Our target is a phosphate transport regulator from Acidobacteriota, possibly a single domain of the full protein, and our binder is a helical miniprotein of 73 residues.

Target sequence: MFNFLPREEQYFALFTRMTSYISDAANVLVKMFAHPDGNYEEYVQRIKNIEHECDNLTHNISTKLNKSFITPFDREDIYLMSSALDDIVDLIDDVARAMMMYNIHESTPHARKFAEVIQKMAIELHEIVSMLEHPKGLTPRLVELHRLENEGDDTYHAAIAELFRNATDPLTVIKWKDIYEKLEAAVDRCENVANIIESVIIKHT

Starting binder: NEEIKKILDILKEIQKLLSDPDFVNKLFDIIFKAGGLSKSNESKYFFDFADIVDDILDILQILIEILEEILSQ

The site combines a loop around target Arg7 to Gln10 with helical stretches spanning Phe12 to Tyr21, Glu53 to Lys64 and His126 to Ser130. The binder meets it mainly through its second and third helices. Every structure and binding effect here is predicted by computer, and none is measured at the bench. We compare each mutant with the template, the best design up to that point.

## Mutant 1: positions 40 and 46

Ser40Gln + Phe46Leu is predicted to bind far worse. In the template, binder Ser40 sits in a loop and only grazes target Glu53, while Phe46, on helix 3, rests against target Ala13, Leu14 and Arg17. The mutant has no reliable bound structure. Leucine may be too small to replace the ring, though we cannot separate the two edits.

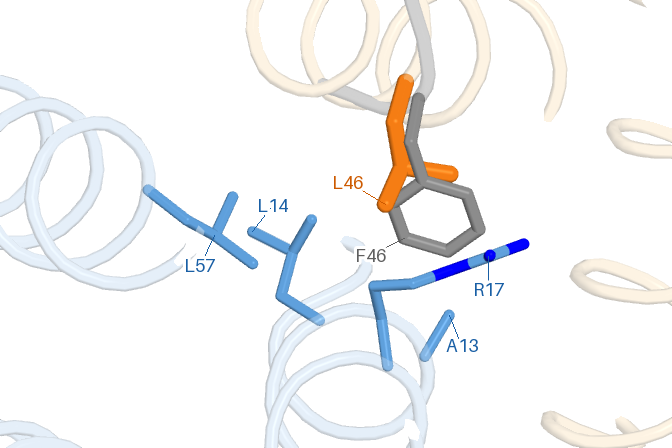
Phe46Leu near target Ala13, Leu14, Arg17 and Leu57, with the old side chain in gray, the new in orange and target residues in blue. Throughout, dashed lines are the polar contacts of just the one model drawn; some don't hold up in repeat predictions, and the text doesn't count them.

## Mutant 2: positions 42, 43 and 47

With Glu42Tyr + Ser43Met + Phe47Leu, predicted affinity falls sharply. All three sit on helix 3. Glu42 forms a salt bridge with target Arg17 and a hydrogen bond with Tyr21, Ser43 nestles against target Tyr21, Glu53 and Leu57, and Phe47 covers target Leu14, Leu57, Asn60 and Lys64. No convincing complex emerges. The lost charge, the added bulk or the missing ring could each be responsible.

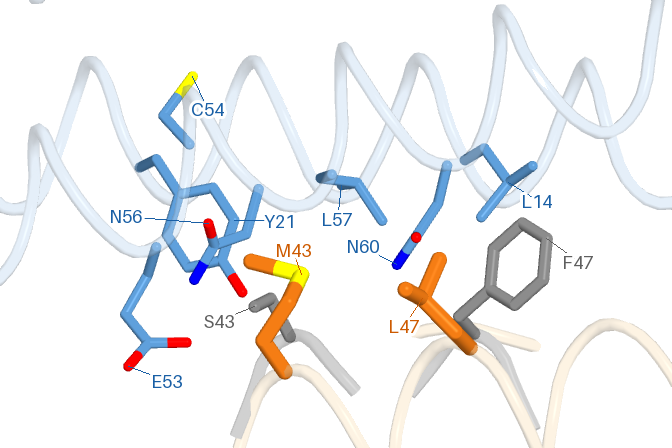
Ser43Met + Phe47Leu laid onto the template's pose, near target Leu14, Tyr21, Glu53, Leu57 and Asn60.

## Mutant 3: positions 28, 40 and 46

Phe28Met + Ser40Asp + Phe46Asp underperforms badly in silico. Binder Phe28, on helix 2, and Phe46 both lie against target Arg17, and with these edits the binder cannot be placed with confidence. A carboxylate beside target Ala13 and Leu14 is a likely culprit, since burying charge is costly, but it is not tested alone.

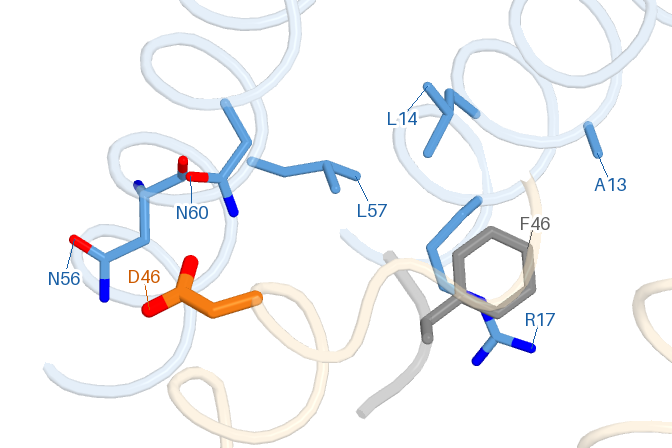
Phe46Asp overlaid on the template's pose, near target Ala13, Leu14 and Arg17.

## Mutant 4: position 22

Asp22Arg is predicted to bind more tightly. The aspartate, on helix 2, hydrogen-bonds to target His126. Arginine instead forms a salt bridge with target Glu127, and both touches and hydrogen-bonds to Ser130. A long, positive side chain seems to suit this acidic spot. Elsewhere, binder Asp54 settles against target Arg7, and binder Leu57 leaves target Glu9. Arg22 joins the template.

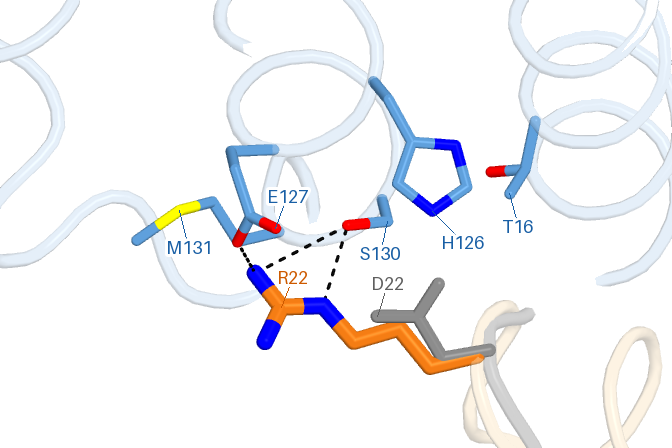
Asp22Arg beside target His126, Glu127 and Ser130.

## Mutant 5: position 57

Leu57Gln is predicted to be neutral. On helix 3, binder Leu57 only brushes target Pro6 and Gln10, and the glutamine just grazes Gln10. Binder Asp54 also stops resting against target Arg7. The amide finds no hydrogen-bond partner in this setting, and the template keeps leucine.

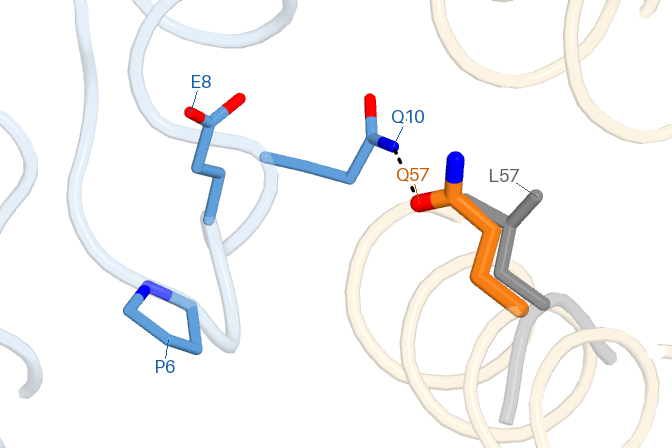
Leu57Gln near target Pro6, Glu8 and Gln10.

## Mutant 6: positions 42 and 54

Glu42Asp + Asp54Glu outperforms the template in silico. The shorter acid at 42 keeps the same bonds to target Arg17, Tyr21 and Glu53. At 54, also on helix 3, glutamate retains the salt bridge with target Arg7 and adds one with Lys64. That extra reach may explain the gain, although neither edit is isolated. Both carry forward.

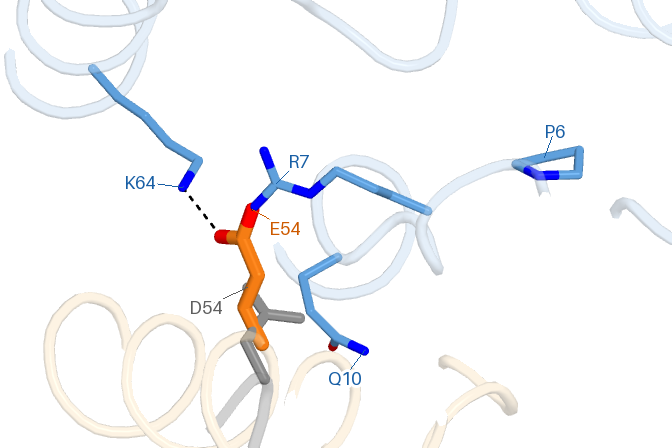
Asp54Glu among target Arg7, Gln10 and Lys64.

## Mutant 7: position 43

On its own, Ser43Lys is predicted to be strongly deleterious. The serine fits closely against target Tyr21, Glu53 and Leu57, hydrogen-bonding through both its backbone and its hydroxyl. Lysine might seem a natural partner for Glu53, yet it yields no dependable pose. There is probably no room for a long side chain, which would also fit the result with methionine.

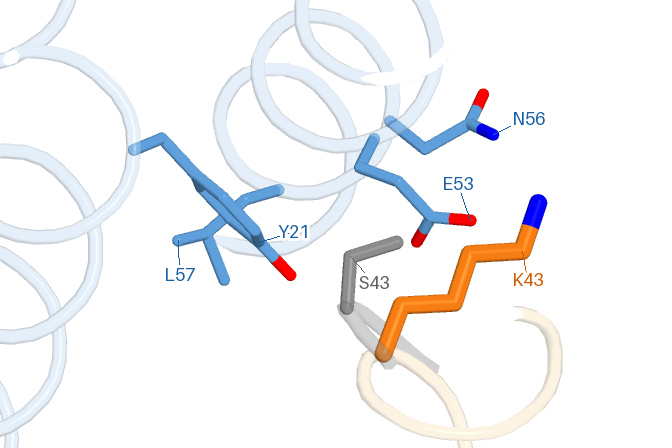
Ser43Lys beside target Tyr21, Glu53 and Leu57.

## Mutant 8: positions 21 and 47

Pro21Trp + Phe47Asn is predicted to bind much more weakly. Binder Pro21, at the start of helix 2, sits against target Phe12 and Ala13, while Phe47 spans the patch around target Leu14 and Leu57. The mutant's placement is uncertain. Tryptophan may crowd the first site, or asparagine may leave the second poorly covered.

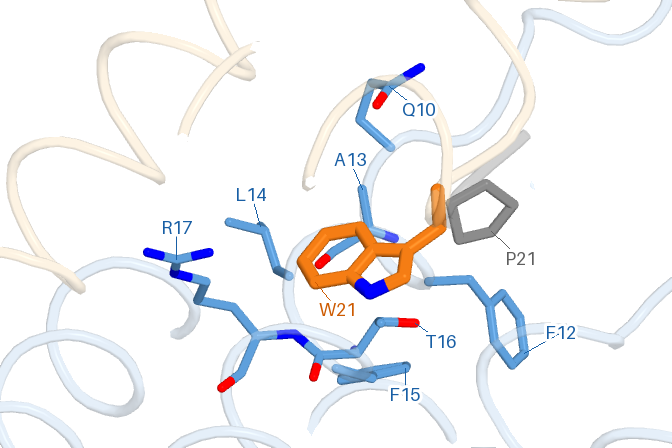
Pro21Trp superimposed on the template's pose, near target Phe12, Ala13 and Thr16.

## Mutant 9: position 57

Leu57Gln, now on the template carrying Asp42 and Glu54, is predicted to be beneficial. Where leucine hardly reaches target Gln10, glutamine hydrogen-bonds to it. Binder Glu54 gains a hydrogen bond to the Gln10 backbone and leans on target Glu9, despite their like charges, while binder Pro21 loses touch with target Ala13. This edit was neutral in silico before, so its value appears to depend on context, perhaps on neighboring Glu54. We keep Gln57.

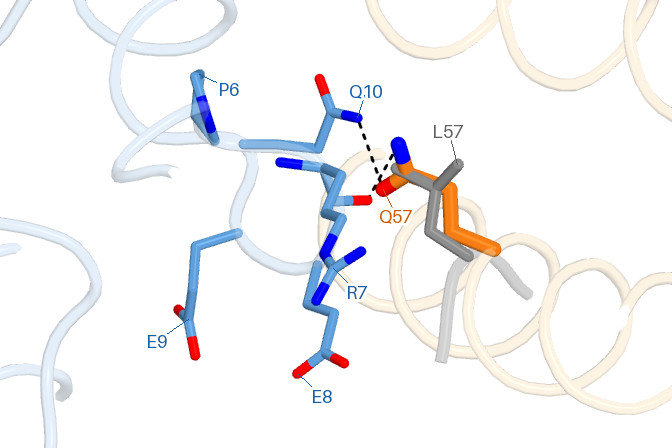
Leu57Gln alongside the target loop from Pro6 to Gln10.

## Mutant 10: positions 20, 32 and 40

Predicted affinity rises with Asp20Asn + Phe32Ala + Ser40Asp. In the binder's loops, Asn20 just reaches target Ser130, where aspartate had no steady partner, and Asp40 grazes target Glu53 as serine did. Position 32, on helix 2, has no lasting target contact before or after. These contacts do not explain the gain. All three edits enter the template, which also shows that Asp40 can be accommodated.

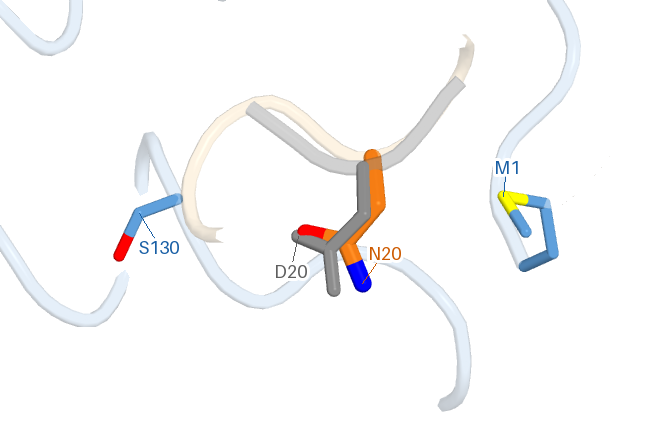
Asp20Asn with target Met1 and Ser130.

## Mutant 11: position 43

Ser43Ala leaves predicted affinity about unchanged. Alanine keeps the backbone hydrogen bonds to target Tyr21 and Glu53 and still fits against Glu53 and Leu57. The hydroxyl's bonds disappear, as do the packing on Tyr21 and binder Ala50's contact with target Leu14. Set beside lysine, this suggests that small size matters more than the hydroxyl. Serine stays.

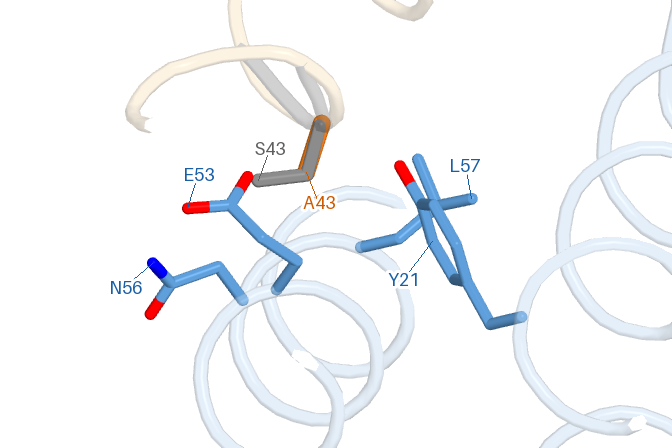
Ser43Ala beside target Tyr21, Glu53 and Leu57.

## Mutant 12: positions 19, 29 and 42

Ser19Ile + Asp29Ile + Asp42Glu is predicted to be highly deleterious. Binder Ser19, on helix 1, hydrogen-bonds to target Glu8, and Asp29, on helix 2, pairs with target Arg17. Isoleucine can do neither, and no trustworthy complex forms. Because earlier templates accommodated Glu42, suspicion falls mainly on the isoleucines.

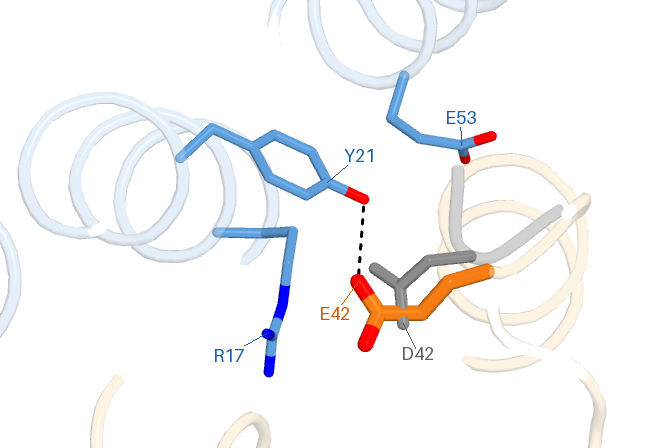
Asp42Glu near target Arg17, Tyr21 and Glu53.

## Mutant 13: positions 25, 29 and 46

For Asn25Leu + Asp29Ile + Phe46Ser, predicted affinity drops steeply. Binder Asn25, on helix 2, hydrogen-bonds to target Arg17 and the Ala13 backbone, and touches Thr16. The edits remove that amide, the Asp29 charge and the Phe46 ring, all partners of Arg17. The binder's position becomes unresolved, plausibly because this cluster is dismantled, though no single edit can be blamed.

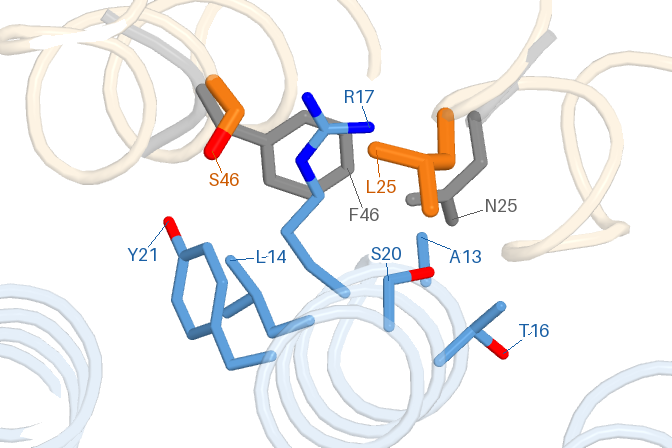
Asn25Leu + Phe46Ser placed on the template's pose, near target Ala13, Leu14, Thr16 and Arg17.

## Mutant 14: position 44

Lys44Glu performs about as well as the template in silico. The lysine, on helix 3, has no steady target partner. Glutamate hydrogen-bonds to target Asn56, while binder Ala50 loses contact with target Leu14. The changes may offset each other, or an exposed hydrogen bond may add little. Lys44 remains.

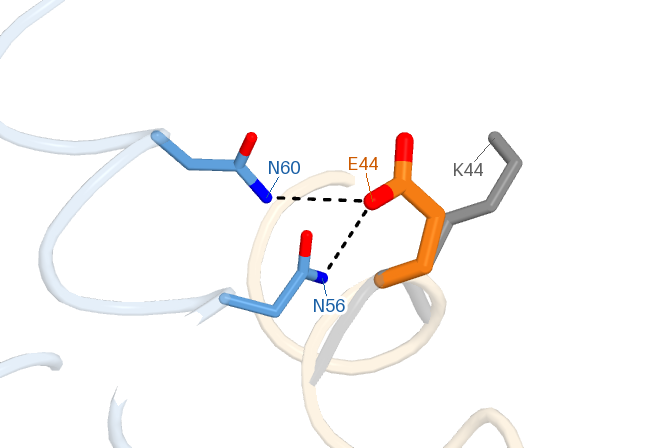
Lys44Glu near target Asn56 and Asn60.

## Mutant 15: positions 28 and 58

Phe28Tyr + Asp58Arg is predicted to bind neither better nor worse. Tyrosine lies against target Arg17 just as phenylalanine does. On helix 3, Arg58 gives up the aspartate's salt bridge with target Arg7 and only skims Pro6. Binder Ser43 loses its bond to the target Glu53 backbone, but binder Glu54 escapes the like charge of target Glu9, which may compensate. Neither edit is adopted.

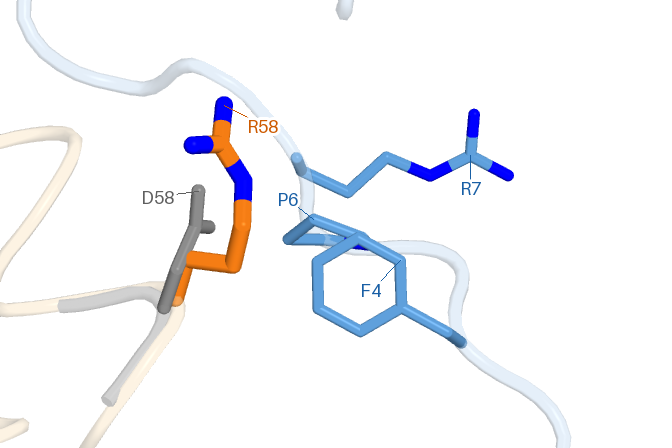
Asp58Arg near target Phe4, Pro6 and Arg7.

## What this target wants

The best design overall is mutant 10, which is predicted to bind far better than the start. It carries Asp20Asn + Asp22Arg + Phe32Ala + Ser40Asp + Glu42Asp + Asp54Glu + Leu57Gln.

Final binder: NEEIKKILDILKEIQKLLSNPRFVNKLFDIIAKAGGLSKDNDSKYFFDFADIVEDIQDILQILIEILEEILSQ

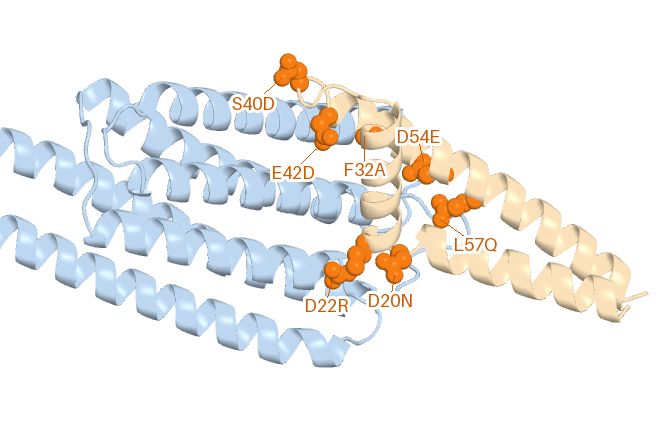
The final complex, with the target in pale blue, the binder in pale orange and side chains that differ from the start as orange spheres.

The predictions favor surrounding target Arg17 with acids at binder positions 29 and 42, an amide at 25 and an aromatic ring at 28. They favor keeping binder Phe46 and Phe47 over the hydrophobic patch around target Leu14, and compact Pro21 against target Phe12. Most of these positions were changed only in combination, so their individual importance is inferred.

The single edits give clearer guidance. The models prefer a small residue, serine or alanine, at binder position 43, and arginine at 22 to meet target Glu127. Near target Gln10 and Lys64, they favor binder Gln57 in the company of Glu54. The predictions argue against a long side chain at 43 and, less certainly, against shrinking the central phenylalanines or replacing the polar partners of target Arg17 with hydrophobic residues.